# Designing a minibinder for a Rhizobium C39 peptidase domain protein

The target is a cysteine peptidase family C39 domain-containing protein from Rhizobium.

Target sequence: MRFTHIAQSSPTGCGAACLAMIASRTLDEAASALFGGAKPQDQRTQWSHMRRGLEKLGIECRGRPKRVSSWDSIEGVALVAVSRVGENWHWVLFDAFDGLIYDPMKRSPTLQKRSRRKLVSFLSLRIAR

Starting binder sequence: LKEQIEELESELIEAFDQFRVYLFNISGKNFYLPDPFDVSFESFPPEMRNYIRNDPKLNAMFQRLLKMKEKLEKLRKEAA

Folding the sequences together gives this model.
Amino acid sequence: MRFTHIAQSSPTGCGAACLAMIASRTLDEAASALFGGAKPQDQRTQWSHMRRGLEKLGIECRGRPKRVSSWDSIEGVALVAVSRVGENWHWVLFDAFDGLIYDPMKRSPTLQKRSRRKLVSFLSLRIAR
Amino acid sequence: LKEQIEELESELIEAFDQFRVYLFNISGKNFYLPDPFDVSFESFPPEMRNYIRNDPKLNAMFQRLLKMKEKLEKLRKEAA
């Protein structure tokens, strides 16, 4: 597996968990990259937070966030926003090379073919096979 | 035409991000918000609708989102 799975430590911590998995960092380091020194209690994030956090952690992105409706249209490694009841969206890390979804709400990665999540948007990452 | 649709979709995603950031700046709150591609006035919580009515800049950002959504729908119909 390309990544070590990291579960989120709070209901709003999916963004930090995704960054921690992507960059091989702790949840604290990822949260610091997202929010700076003072970490808020509400850690919900938008694309601008996530892109800045990726940049601070040295992870290069491919272009802009794009609309997506199918896992099959995503190539390589991507940060994906999925729909969530009562929330804007939820962050997951997707590895299309292995067909694995690293969902911070779960204890381990899951197969993409089992996912019933509604996809919203994604940002491809420059991470080699 | 496919490229125009993709560019406009990315623009809408990013404009919605700017709208959310501004809304947080003026309200101090993270409102529940719909998918950027399903944006409508009635889809927002009542308190959020009040901010849109009463803050001219937030209103202008919202009207821009609606125009982008309308243009996207037209382009998709042309591509179908």

Every structure and binding effect described here is a computed prediction, not a measurement.

## The binder's first helix

Binder D17 hydrogen-bonds to the backbone of target W47 and S48, and also bonds to and rests against S48 itself. Is D17->S predicted to weaken or strengthen the association? It does neither, so the starting design remains the parent, the best design so far. Serine keeps the hydrogen bonds while losing the packing, which suggests that a small polar group can suffice here.

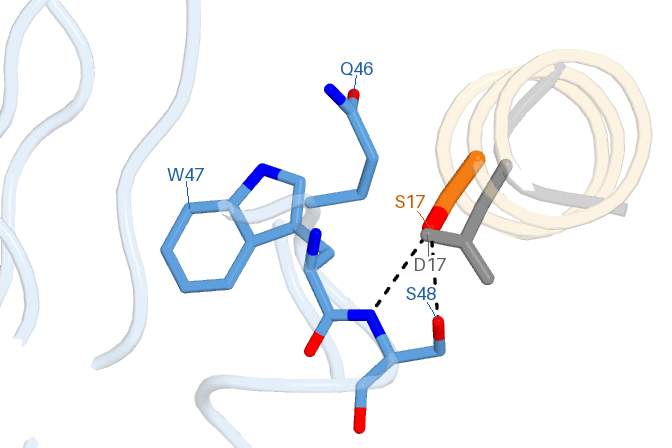
D17->S beside target Q46, W47 and S48, with the old side chain gray, the new one orange and target residues blue. In every panel, a dashed line is a polar contact in that particular model; the text counts only contacts that most of the models share.

At the same hydrogen-bonding site, is D17->Y predicted to bind better than the parent, worse, or the same? Far worse. No reliable bound arrangement emerges, probably because the ring is too bulky for a spot so close to the target's backbone.

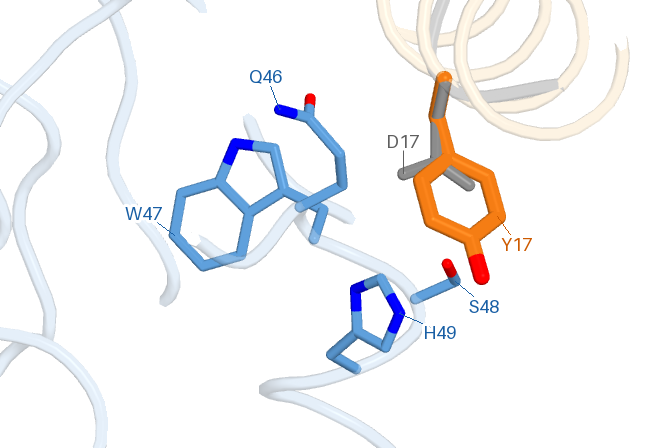
D17->Y laid onto the parent's pose, with target Q46, W47, S48 and H49.

Binder E14 forms salt bridges with target R51 and R64 and lies against P65. What does E14->Q do to the modelled interaction? It loosens it. Glutamine still meets P65 and hydrogen-bonds to R51, but the salt bridges go, as does binder E9's link to target R67. A neutral amide seems a poor substitute for an acid among arginines.

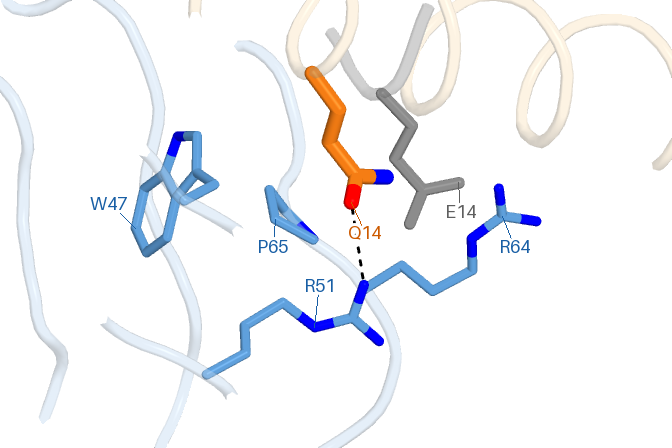
E14->Q with target W47, R51, R64 and P65.

Binder E9 packs and pairs charges with target R67, while binder I13 nestles against target P65, K66, R67 and S121. Should we expect E9->L + I13->A to weaken or strengthen the association? It weakens it greatly, and the binder finds no convincing placement. Lost charge pairing or a gap left by isoleucine could be responsible; the paired edits cannot tell us which.

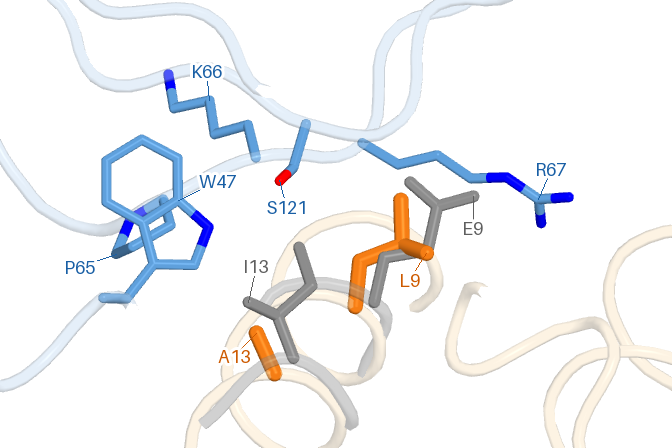
E9->L + I13->A laid onto the parent's pose, with target W47, P65, K66, R67 and S121.

## The loop and the target's basic residues

In the binder's loop, P36 rests on target W89 and V120. Is predicted binding better, worse or the same with P36->M? About the same, and proline stays. Methionine retains W89 but loses V120, so this nonpolar patch appears to tolerate a different shape.

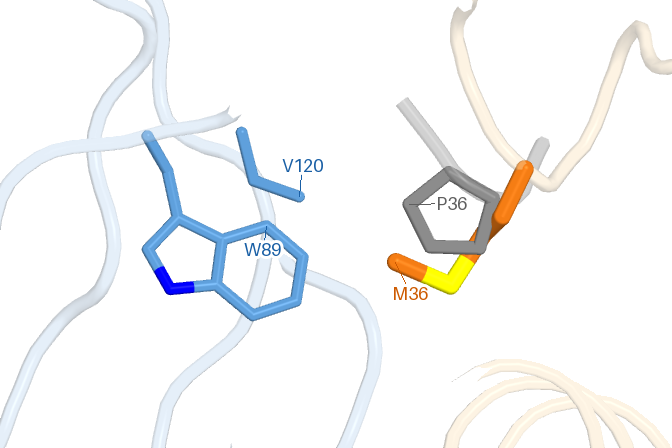
P36->M with target W89 and V120.

Binder E7, in the first helix, makes a salt bridge with target R64. What is E7->I expected to do to the interaction? It loosens it. Isoleucine finds no lasting partner on the target, and the likely cost is the loss of negative charge near the arginine.

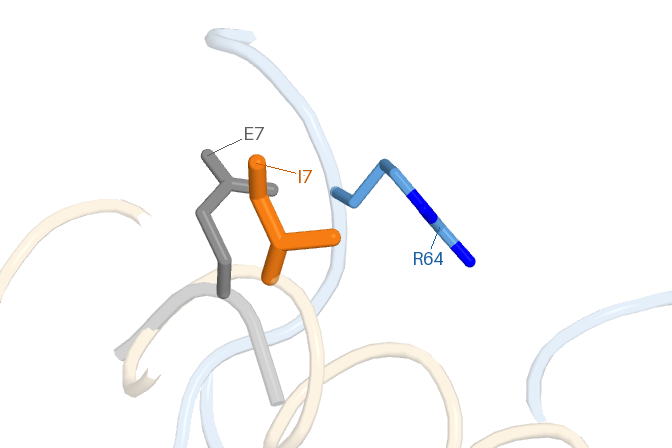
E7->I with target R64.

In the binder's third helix, R76 sits close to target R67, another positive charge. Does R76->G weaken or strengthen the predicted association? It strengthens it, and this design becomes the parent. Glycine makes no steady contact with the target, so the gain probably comes from relieving repulsion.

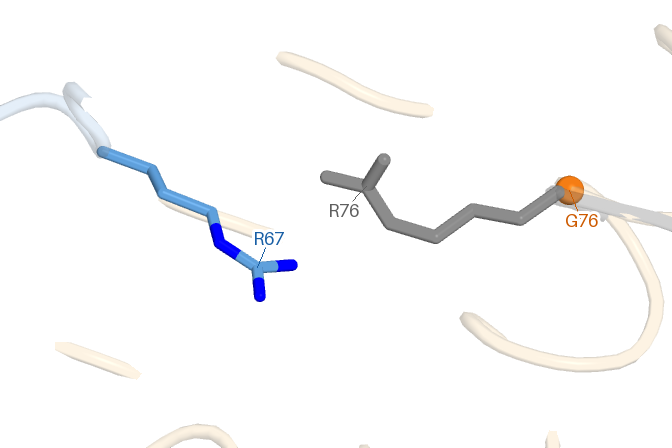
R76->G with target R67.

Binder D38, in the loop, forms a salt bridge with target K118. Is D38->Q computed to bind better, worse or the same? Much the same, so the parent keeps aspartate. Glutamine only grazes K118, suggesting that this charge pair contributes little.

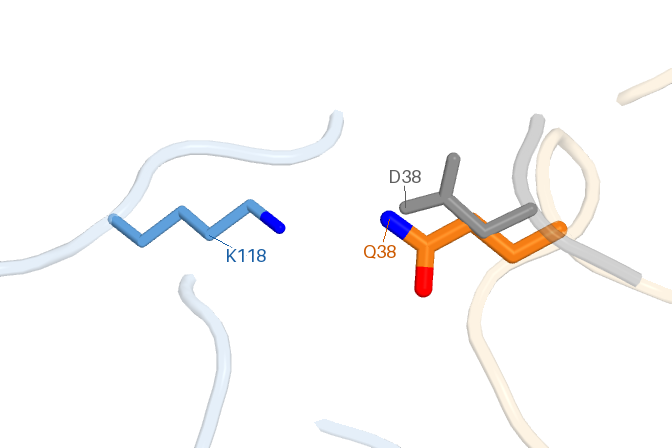
D38->Q with target K118.

Binder R20, in the first helix, packs against and hydrogen-bonds to target Q46 and N88. Binder N30, in the loop, bonds to target D42 and leans on R44. What does R20->K + N30->S do to the modelled interaction? Nothing notable, and neither edit is kept. Lysine holds Q46 but lets go of N88, while serine preserves the old contacts and adds a bond from its backbone to R44. Both edits may be harmless, or their effects may cancel.

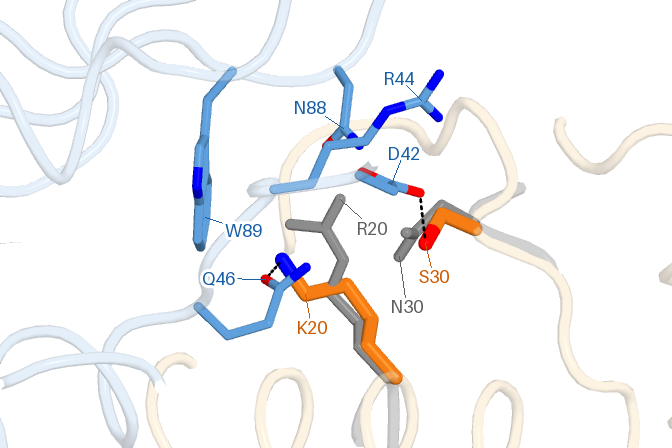
R20->K + N30->S with target D42, R44, Q46, N88 and W89.

In the current parent, binder E7 only brushes target R64. Is E7->D predicted to weaken or strengthen the association? It does neither, and glutamate stays. Aspartate makes similarly faint contact. Given the earlier isoleucine result, nearby negative charge may matter more than a precise salt bridge.

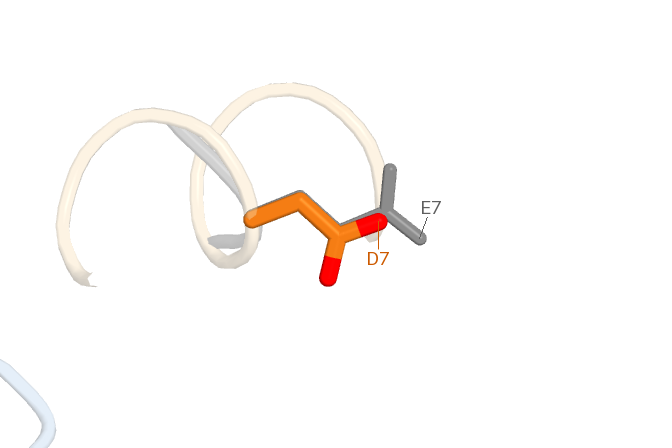
E7->D, with no target residue close enough to be drawn.

Binder F37, in the loop, lies against target R67. Would you expect F37->E to bind better, worse or the same? The prediction is far worse. Glutamate does form a salt bridge with R67, but the ring's packing is gone and binder P36 loses target V120. The aromatic face probably covers the arginine and supports the loop in a way that a charge cannot.

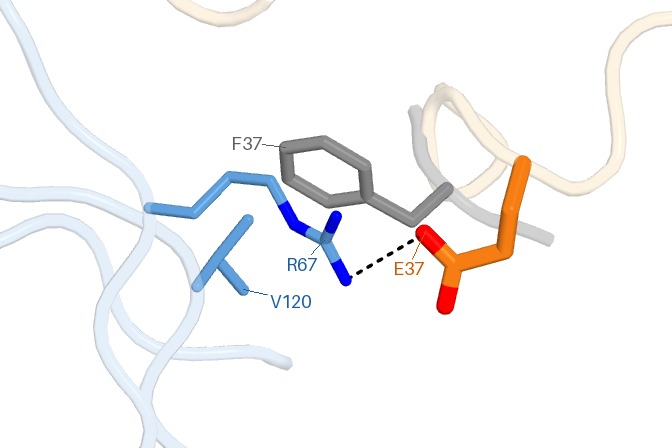
F37->E with target R67 and V120.

## Around target Q46

Binder R20 still packs and hydrogen-bonds with target Q46 and N88. What does R20->M do to the predicted interaction? It tightens it, giving a new parent. Methionine itself hardly reaches Q46, but binder I13 gains target W47, binder F24 gains target Q43, and binder N30 bonds to the backbone of target D42. Some packing by binder I13 and E14 is lost. The contacts offer no simple explanation, though shedding positive charge may help against this arginine-rich surface.

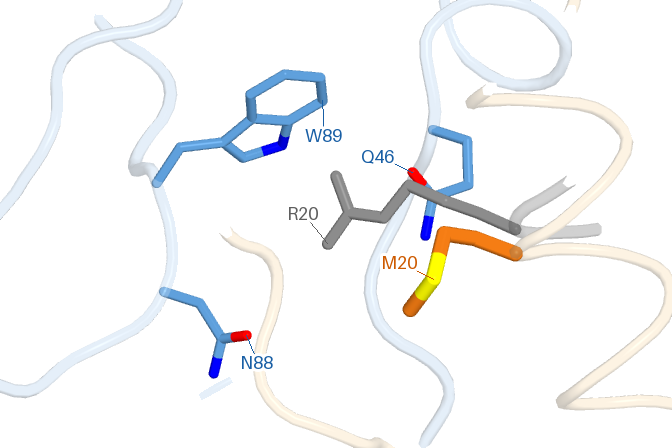
R20->M with target Q46, N88 and W89.

In this parent, binder D17 retains its hydrogen bonds to target W47 and S48 and packs against both Q46 and S48. Does D17->S now weaken or strengthen the modelled association? It weakens it. Serine again keeps the hydrogen bonds but loses the packing, and binder F24 and N30 slip off target Q43. Aspartate's fuller fit may count for more once binder R20 is gone: an edit tolerated in one parent can be costly in another.

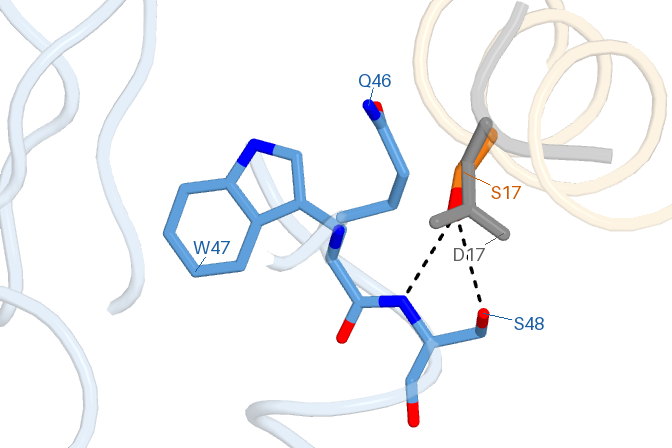
D17->S with target Q46, W47 and S48.

Binder N30 bonds to the backbone of target D42 and R44 and packs on Q43 and R44, while binder D35 pairs with target K118. Is N30->D + D35->W predicted to be better, worse or the same for binding? Worse. The new aspartate gains a salt bridge with R44 but loses D42 and Q43. Tryptophan trades its predecessor's salt bridge for packing on target R67, K118 and V120, and binder L33 loses its packing on target Q46 and W89. The loop may be unsettled, though neither edit can be blamed alone.

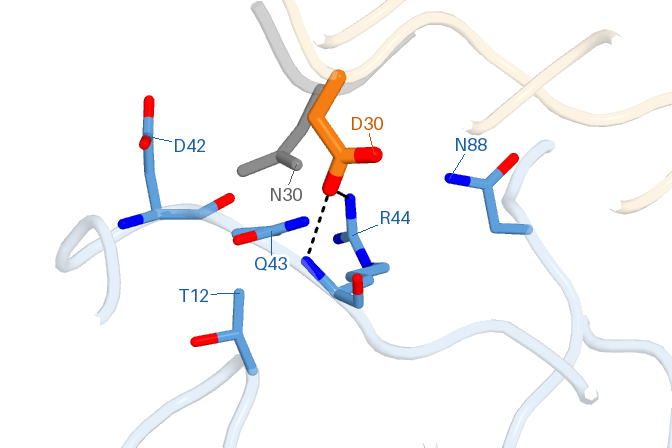
N30->D with target T12, D42, Q43, R44 and N88.

Consider binder D17 again, bonded to the backbone of target W47 and S48. What is D17->K expected to do to the interaction? It loosens it drastically, leaving no dependable bound structure. Those target residues lie at the start of a helix, where exposed backbone NH groups typically welcome a short hydrogen-bond acceptor. Aspartate and serine can play that part, whereas lysine is too long and offers only a donor.

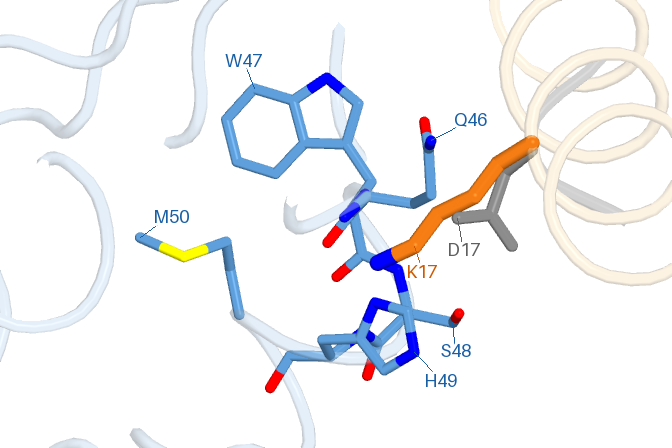
D17->K laid onto the parent's pose, with target Q46, W47, S48, H49 and M50.

Binder V21, in the first helix, touches target Q46. Does V21->M weaken or strengthen the computed association? It does neither, and valine stays. Methionine also reaches target S48 and H49, but binder I13 loses target W47 and binder F24 loses target Q43, perhaps offsetting the gain.

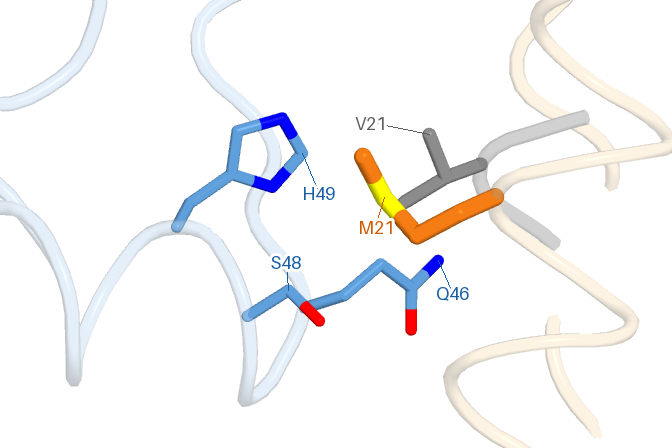
V21->M with target Q46, S48 and H49.

Binder L33, in the loop, packs against target Q46, N88 and W89 and bonds to N88 through its backbone. Binder G76 has no steady target contact. Is L33->M + G76->Y predicted to bind better, worse or the same? Better, and both edits are kept. Methionine preserves leucine's contacts and adds a backbone-to-backbone hydrogen bond with W89. Tyrosine hydrogen-bonds to target R67, although binder E9 loses its salt bridge there. A better-seated loop, an uncharged partner for R67, or both could explain the gain.

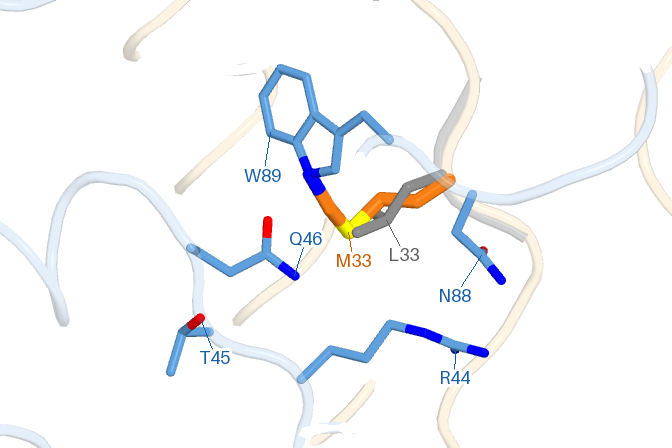
L33->M with target R44, T45, Q46, N88 and W89.

## What this target wants

The best design overall carries R20->M + L33->M + R76->Y. It is predicted to bind far better than the starting design, with a confidently modelled interface.

Final binder sequence: LKEQIEELESELIEAFDQFMVYLFNISGKNFYMPDPFDVSFESFPPEMRNYIRNDPKLNAMFQRLLKMKEKLEKLYKEAA

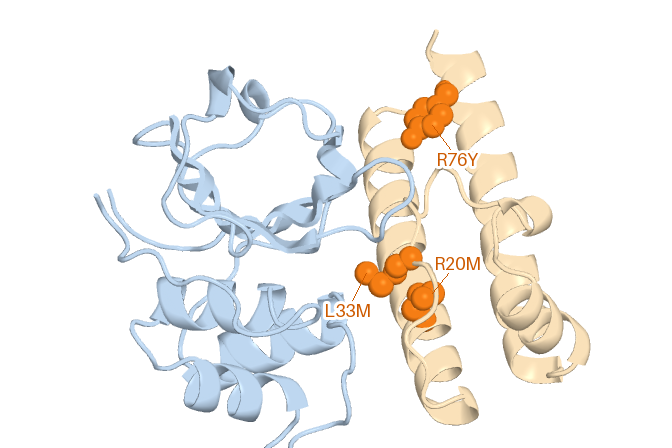
The final complex, with the target pale blue, the binder pale orange and side chains that differ from the start as orange spheres.

In the binder's first helix, the predictions favor a short acceptor at position 17, preferably aspartate, against the backbone of target W47 and S48. They favor acids at 7 and 14 near target R64, and methionine over arginine at 20. Binder I13 fills the surface around target P65 and seems worth keeping, although it was only changed together with E9.

In the binder's loop, they favor phenylalanine at 37 against target R67. The best design also has methionine at 33 against target W89, asparagine at 30 along target D42 to R44, and aspartate at 35 beside target K118, though none was tested alone. Binder positions 21, 36 and 38 tolerate the substitutions tried. In the third helix, position 76 does better uncharged.

The predictions argue against bulk or positive charge at binder position 17, an arginine facing target R67, and trading the aromatic packing of binder F37 for a salt bridge.